Mutating a minibinder against a glutaredoxin domain-containing protein

The target is a glutaredoxin domain-containing protein.

Target sequence: MKVEMYTLSTCPWCNKTKEFFKEKNIDFNYIDYDLADDEEKKRIIADMRQSAGQTSFPFVKIDDEVVVGYDIDKYEELIAKAS

Starting binder: SEEERRRRYREVKRELEEEMYGEFGDMSLRDFARRNNMEEEDAEDVYEDQLANDERNAPQFMREQGGSREEIREVRRMFQRFYDRFMERAKREQ

Here is the predicted structure of the unmutated complex.
């Protein structure tokens, strides 16, 4: 299972999402949008608009599925699907 | 138990008001953009989408913190009020 996310370093929901995957012992990668350079920021926003039509953080990709925002029920659904 | 639930509710409210949206959800679009190092054009979309998703997902979070049905409803209404205030401010500035 591959987990990647776009986050804001100032976002409490982003921290709670990271804690969720850590507690499940699921490795993940993330990019803090607010700390990224301008080129990366443009790419992140474009990706969010193209893949989900929404620009909300945390923006979570689990394999080929996108979950926009803090949605533990959906994370668990996708984790169960991959098992 | 009730004391614990009230404490968790206050922590969530403070965290969201002070960290994301300002006291009573009154953080301006410009301040939100500046705080998150984003263009104001993108910040408008992000702020609006963030509020909508928080309203949708806050019940789940409060349930996980052991919140009562009333506490869950109050948090959902809080984000609805924040969204309404954001939209109201945007209309006045046009």
């Amino acid at each position: 299972m591959k987990v990647e996310m776009y986050t804001l370093s100032t976002c409490p929901w982003c921290n709670k999402t990271k804690e969720f995957f850590k507690e499940k012992n699921i490795d993940f990668n993330y990019i803090d949008y607010d700390l990224a350079d301008d080129e990366e920021k443009k790419r992140i926003i474009a990706d969010m608009r193209q893949s989900a039509g929404q620009t909300s953080f945390p923006f979570v990709k689990i394999d080929d599925e996108v979950v926009v925002g803090y949605d533990i029920d959906k994370y668990e659904e996708l984790i169960a699907k991959a098992s | 138990s009730e004391e614990e639930r009230r404490r968790r509710y206050r922590e969530v409210k403070r965290e969201l008001e002070e960290e994301m949206y300002g006291e009573f959800g009154d953080m301006s679009l410009r301040d939100f953009a500046r705080r998150n190092n984003m263009e104001e054009e993108d910040a408008e979309d992000v702020y609006e989408d963030q509020l909508a998703n928080d309203e949708r997902n806050a019940p789940q979070f409060m349930r996980e913190q052991g919140g009562s049905r009333e506490e869950i409803r109050e948090v959902r209404r809080m984000f609805q009020r924040f969204y309404d205030r954001f939209m109201e401010r945007a209309k006045r500035e046009q």

Every structure and binding outcome here comes from computation, and none has been measured.

Round 1. Our reference is the starting binder. What consequence do R35L in helix 2 and Q60H in helix 3 have for binding? Prediction: essentially none, so the reference stays. Arg35 only grazes the target's Thr10, and leucine makes no lasting contact. His60 still rests against target Asp73 but lacks glutamine's hydrogen bond to the target's Ile72 backbone. The binder's Glu15 also loses its salt bridge to target Lys16. These losses appear tolerable here.

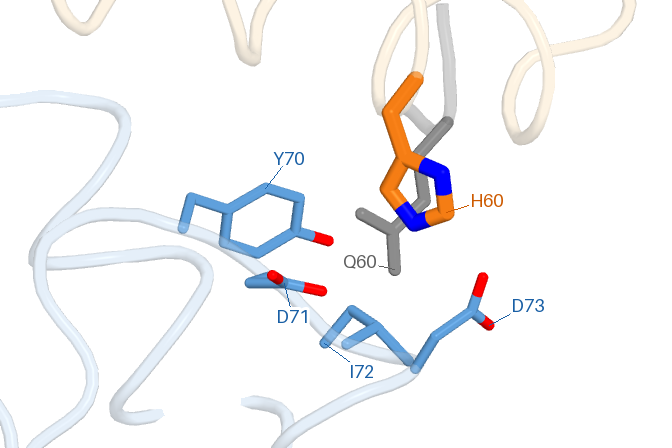
Q60H beside target Tyr70, Asp71, Ile72 and Asp73, with the old side chain gray, the new one orange and target residues blue. Only one of the repeated predictions is pictured each time, with dashes for its possible hydrogen bonds; the text counts only contacts that most of the models share.

Round 2. In your view, do N36D in helix 2 and D45E in helix 3 make the binder stick better? Prediction: no, binding worsens. Asn36 hydrogen-bonds to target Thr10, whereas aspartate gives up that bond and brings a negative charge close to target Asp34. Glu45 keeps the salt bridge to target Arg49 but loses the backbone hydrogen bond to target Thr55. Charge repulsion is a plausible cause, though either mutation could contribute.

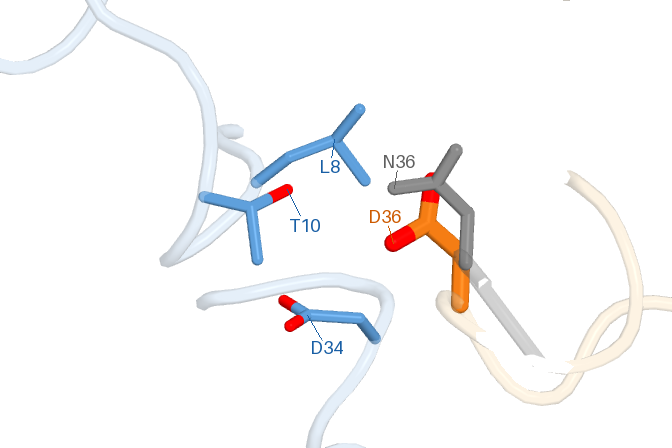
N36D with target Leu8, Thr10 and Asp34.

Round 3. What happens if we go with M20I in helix 1 and F61W in helix 3? Prediction: binding gets weaker. Met20 lies against the target's Cys11 and Pro12, while branched isoleucine touches Pro12 and Trp13 instead. Trp61 meets the same target residues as phenylalanine: Trp13, Lys16 and Tyr70. The binder also loses hydrogen bonds to target Gln54 and Thr55, so the new shapes may disturb how helix 3 sits.

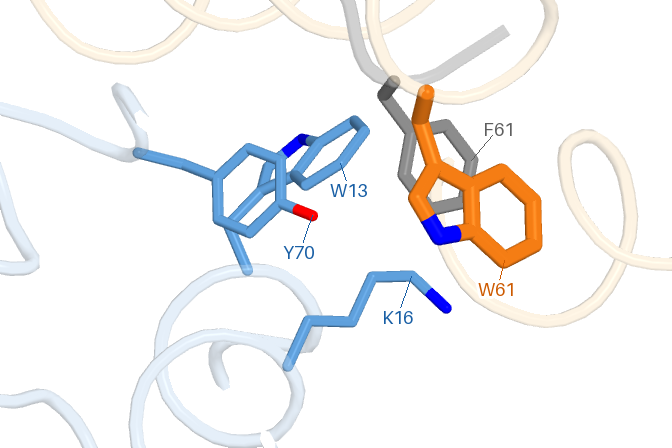
F61W with target Trp13, Lys16 and Tyr70.

Round 4. True or false: with Q60H and F61L, both in helix 3, the binder holds less tightly than the reference. Prediction: false; binding is roughly equal, and neither mutation is kept. His60 again touches only target Asp73. Leu61 no longer reaches target Lys16 but still covers Trp13 and Tyr70, suggesting that a nonaromatic hydrophobic side chain can serve here.

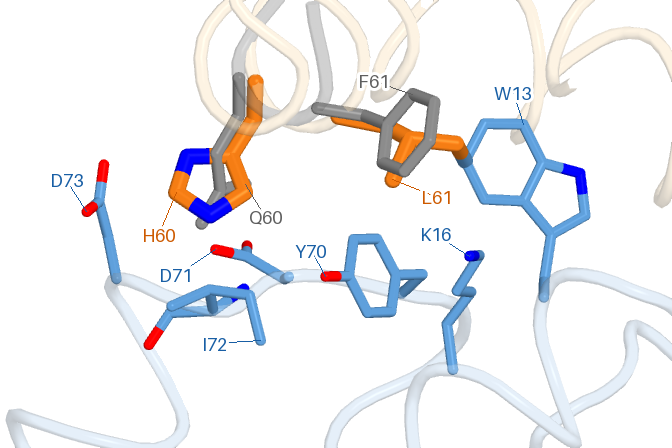
Q60H and F61L with target Trp13, Lys16, Tyr70, Asp71, Ile72 and Asp73.

Round 5. If we make D42F and F61Y in helix 3, do we lose affinity? Prediction: no, it stays about level, and the reference stands. Position 42 trades its salt bridge with target Arg49 for ring packing against the target's Tyr33, Ile45, Thr55 and Phe57. Tyr61 keeps phenylalanine's partners. The added hydrophobic contact may merely offset the lost polar interactions.

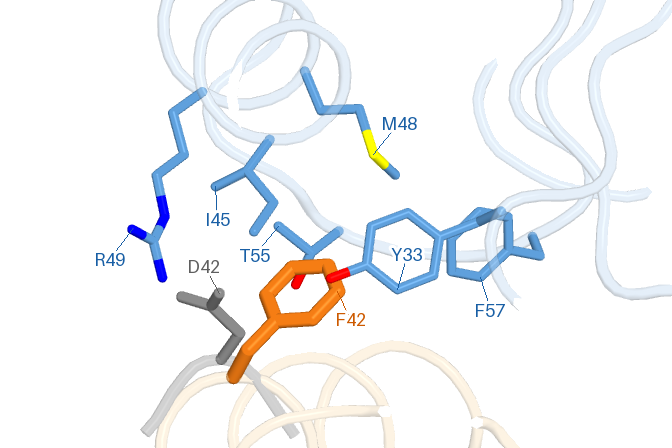
D42F with target Tyr33, Ile45, Met48, Arg49, Thr55 and Phe57.

Round 6. What do M20Y in helix 1 and N36P in helix 2 do to binding? Prediction: it becomes far weaker. The complex cannot be modelled with confidence, so there are no new contacts to read. Tyrosine might crowd the target's Cys11 and Pro12, where methionine fits, and proline, lacking a backbone NH, might distort helix 2. We cannot separate these possibilities.

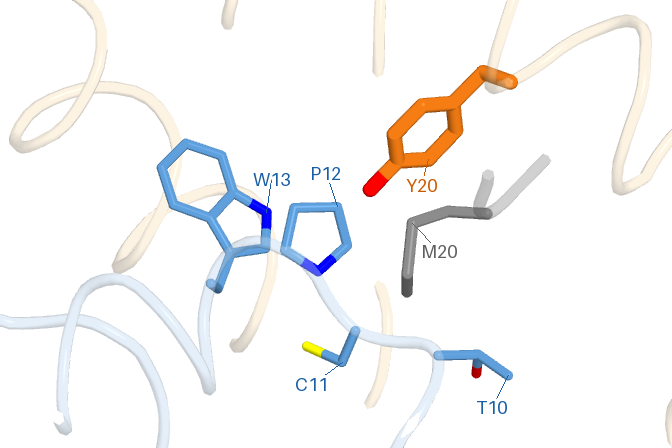
M20Y, laid onto the earlier design's pose, with target Thr10, Cys11, Pro12 and Trp13.

Round 7. Would you expect N57S in helix 3 and A90V in helix 4 to help the binder stick? Prediction: yes, binding improves, and this becomes the reference. Serine preserves asparagine's hydrogen bond to the target's Tyr70 backbone and adds contact with Trp13. The binder's Gln60 gains a hydrogen bond to target Asp71. A smaller side chain may let the helix settle closer, although Val90, which has no regular target contact, could help indirectly.

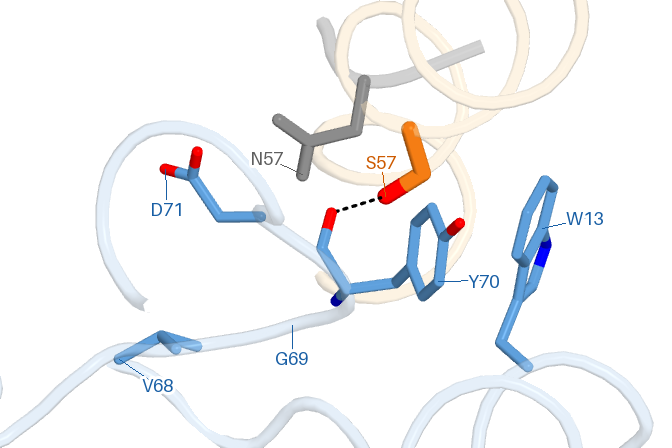
N57S with target Trp13, Val68, Gly69, Tyr70 and Asp71.

Round 8. What happens with V12L in helix 1 and N53A in helix 3? Prediction: binding improves, and both mutations are carried forward. Leu12 reaches target Trp13, which valine did not, and the binder's Glu15 regains the salt bridge to target Lys16 that it lost in round 7. Ala53 gives up hydrogen bonds to the target's Gln54 and Ser56. Those bonds look expendable, perhaps because water can replace them, while covering the tryptophan may pay.

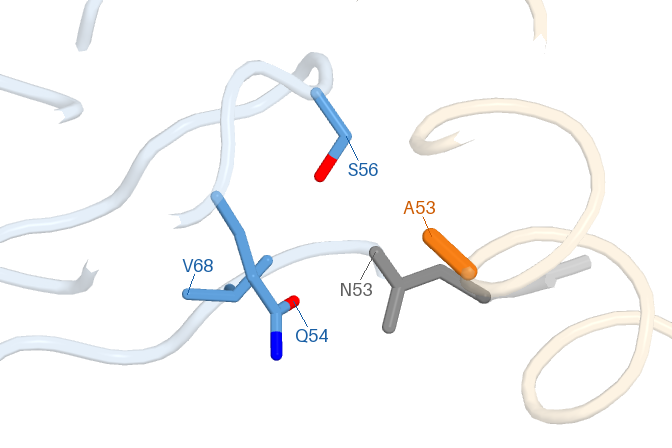
N53A with target Gln54, Ser56 and Val68.

Round 9. True or false: F61Y with E64R, both in helix 3, loosens binding. Prediction: false; it tightens, giving us a new reference. Tyr61 keeps the contacts with target Trp13, Lys16 and Tyr70. Glu64 hydrogen-bonded to target Tyr70, whereas arginine forms salt bridges with the target's Asp73 and Glu76 while still lying against Ile72. Matching this acidic patch is the likelier explanation, though E64R is never tested alone.

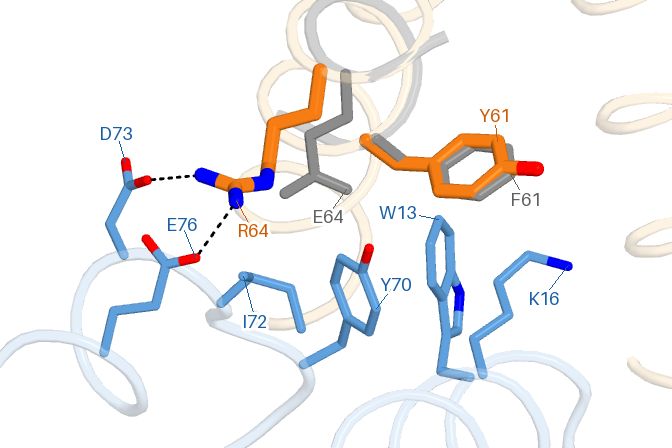
F61Y and E64R with target Trp13, Lys16, Tyr70, Ile72, Asp73 and Glu76.

Round 10. Do E15Q in helix 1 and Q60N in helix 3 cost us affinity? Prediction: yes, it falls sharply. Neutral Gln15 cannot form the salt bridge to target Lys16 and hardly meets Pro12. Gln60 hydrogen-bonds to target Asp71 and the backbone of Ile72 and Asp73, but asparagine, a carbon shorter, bonds only to Asp73. Both sites lose contacts, so either may be responsible.

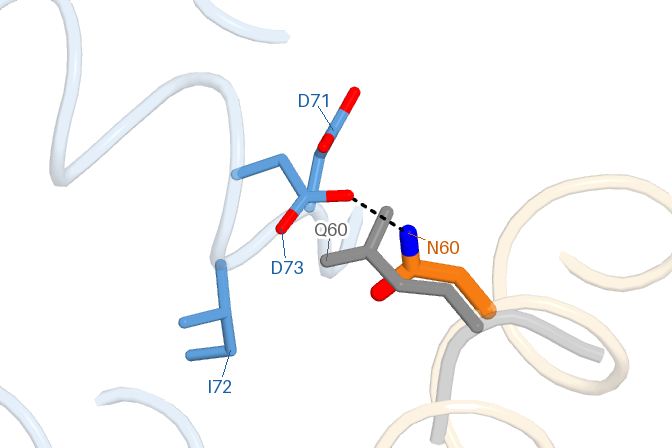
Q60N with target Asp71, Ile72 and Asp73.

Round 11. What is the consequence of D45E in helix 3 and R85V in helix 4? Prediction: binding becomes weaker. Glu45 retains the salt bridge to target Arg49 and adds contact with Thr55, while position 85 stays off the interface. The contacts do not explain the decline. D45E also features in round 2, hinting that the shorter acid suits this site, but valine might instead destabilize helix 4.

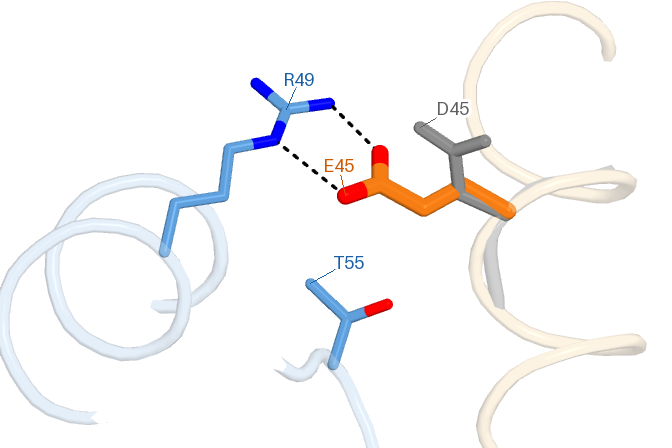
D45E with target Arg49 and Thr55.

Round 12. Does N36E in helix 2, with G67L in a loop, make the binder stick better? Prediction: no, binding is far worse. Asn36 now rests on target Leu8. Glutamate hydrogen-bonds to target Thr10 instead, but places its charge near target Asp34. Position 67 does not engage the target, though replacing a flexible glycine could strain the loop.

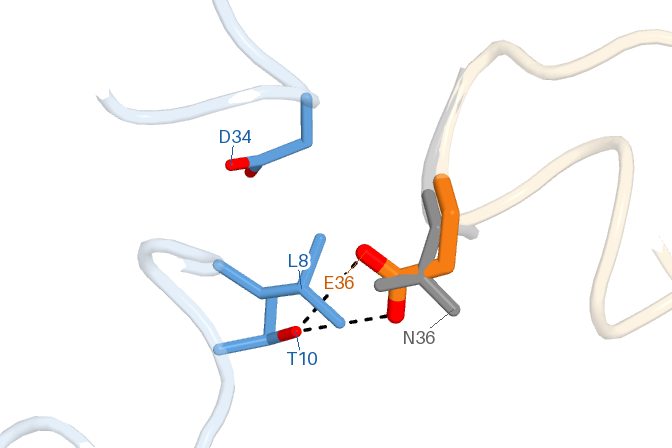
N36E with target Leu8, Thr10 and Asp34.

Round 13. What if we go with E39T in a loop and Q60N in helix 3? Prediction: binding gets weaker. Neither residue at position 39 has a lasting target contact. Asn60 again holds only target Asp73, letting go of Asp71 and Ile72, which points toward glutamine's extra reach being useful.

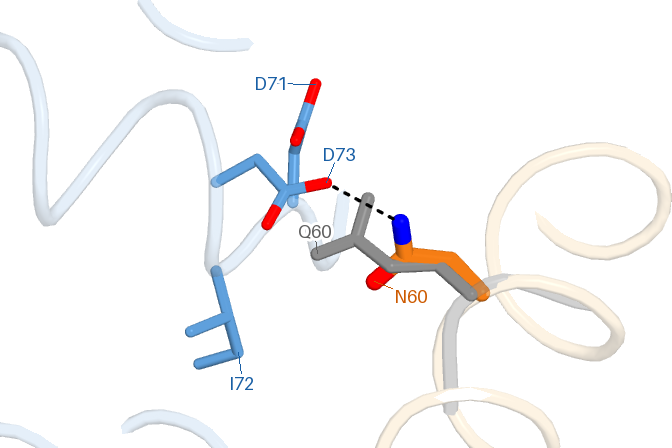
Q60N with target Asp71, Ile72 and Asp73.

Round 14. True or false: M27E in a loop, with Q60N in helix 3, binds less tightly than the reference. Prediction: true, by a wide margin. Position 27 stays clear of the target, and Asn60 now only brushes target Asp73. The binder's Glu39 also comes near the like-charged target Asp38. Q60N fares badly with each different partner mutation, which strengthens the case against it.

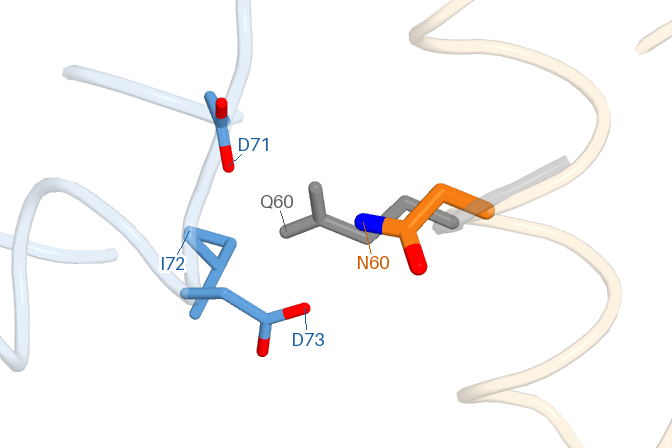
Q60N with target Asp71, Ile72 and Asp73.

Round 15. If we make D49H and Q50Y in helix 3, do we lose affinity? Prediction: yes, a great deal. Asp49 hydrogen-bonds to the side chain and backbone of target Thr55, and Gln50 to the backbone of target Phe57. His49 merely skims the target's Gln54 and Ser56, while Tyr50 turns to its Thr10, Cys11 and Pro12. The binder shifts and helix 1 sheds packing contacts, suggesting that the original pair helps fix its position.

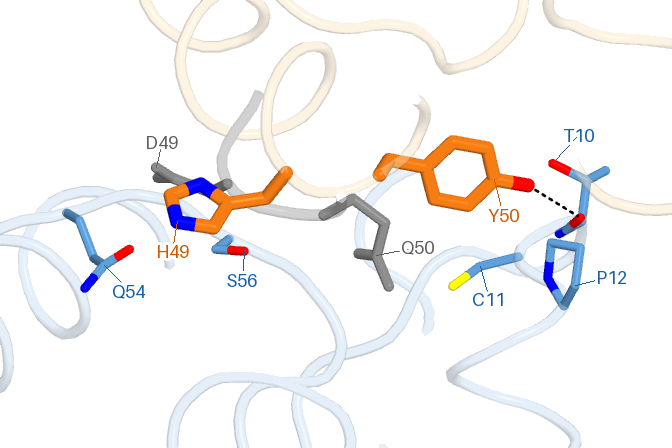
D49H and Q50Y with target Thr10, Cys11, Pro12, Gln54 and Ser56, the old binder laid onto the new pose.

Round 16. How do G25E in a loop and N36E in helix 2 affect binding? Prediction: it becomes much weaker. Glu36 again exchanges contact with target Leu8 for a hydrogen bond to Thr10 and an approach to acidic Asp34. Glu25 does not meet the target, yet helix 1 loses contacts with target Pro12 and Lys16, so the loop mutation may matter too.

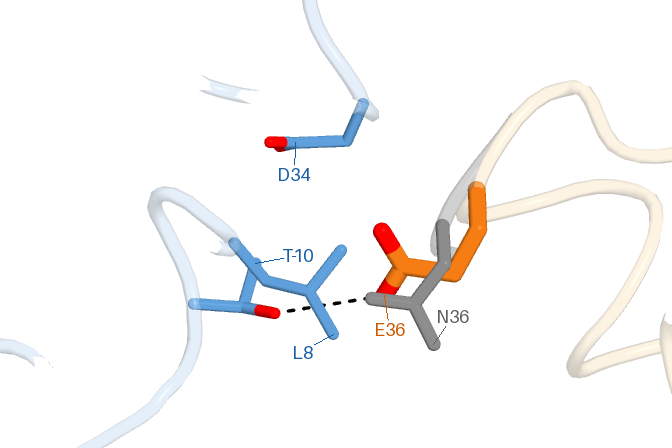
N36E with target Leu8, Thr10 and Asp34.

Round 17. Would N36E in helix 2 and V46F in helix 3 give a better grip? Prediction: no, a far worse one. Phe46 keeps valine's contact with target Phe57 and adds Thr55. Glu36 now forms a salt bridge with target Lys41, but the binder's Asn37 loses its hydrogen bonds to target Asp34 and Lys41. Repulsion therefore cannot explain every result at position 36; more likely, replacing asparagine unsettles this corner in various ways.

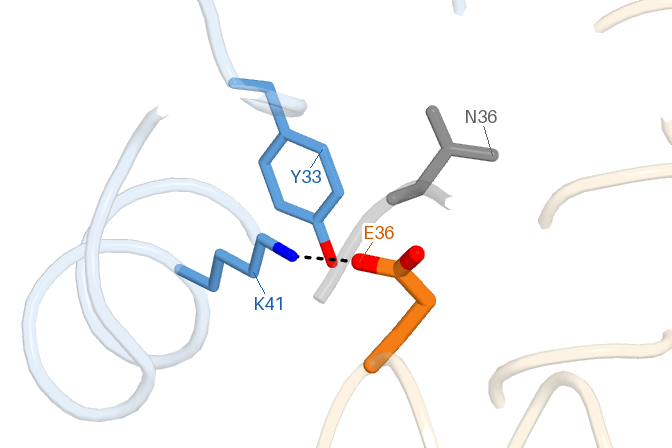
N36E with target Tyr33 and Lys41, the old binder laid onto the new pose.

The best design is the reference from round 9, carrying V12L, N53A, N57S, F61Y, E64R and A90V. It is predicted to bind far better than the start, with a confidently modelled interface.

Final binder: SEEERRRRYRELKRELEEEMYGEFGDMSLRDFARRNNMEEEDAEDVYEDQLAADERSAPQYMRRQGGSREEIREVRRMFQRFYDRFMERVKREQ

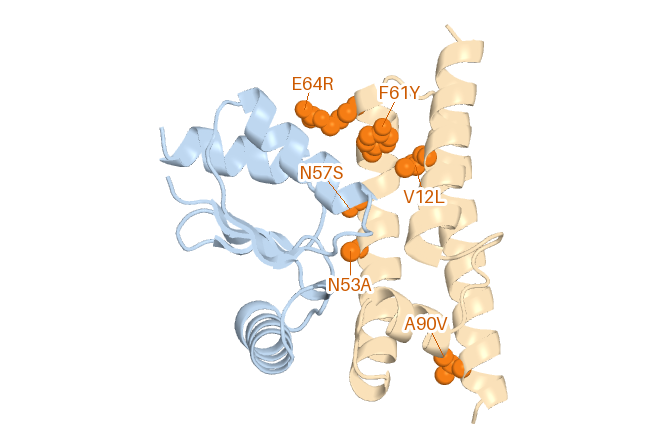
The final complex, with the target pale blue, the binder pale orange and side chains that differ from the start as orange spheres.

What does this target want? The predictions favor surrounding its Trp13 with the binder's hydrophobic Leu12, Leu16 and Tyr61, a hydrogen bond from Asp54, and a small residue such as Ser57. Flexible Met20 suits the target's Cys11 and Pro12. Around the target's Asp71, Asp73 and Glu76, they favor the reach of Gln60 and the positive charge of Arg64. The binder's Asp49 and Gln50 supply hydrogen bonds to the target loop from Thr55 to Phe57, while position 53 can be small. Binder Asp42 and Asp45 complement target Arg49, Glu15 pairs with target Lys16, and neutral Asn36 with Asn37 suits the area around target Asp34.

Since the mutations come in pairs, the cautions are inferences: the predictions disfavor acids or proline at binder position 36, asparagine at 60, glutamate at 45, replacing Met20 with isoleucine or tyrosine, and rings at 49 and 50 together.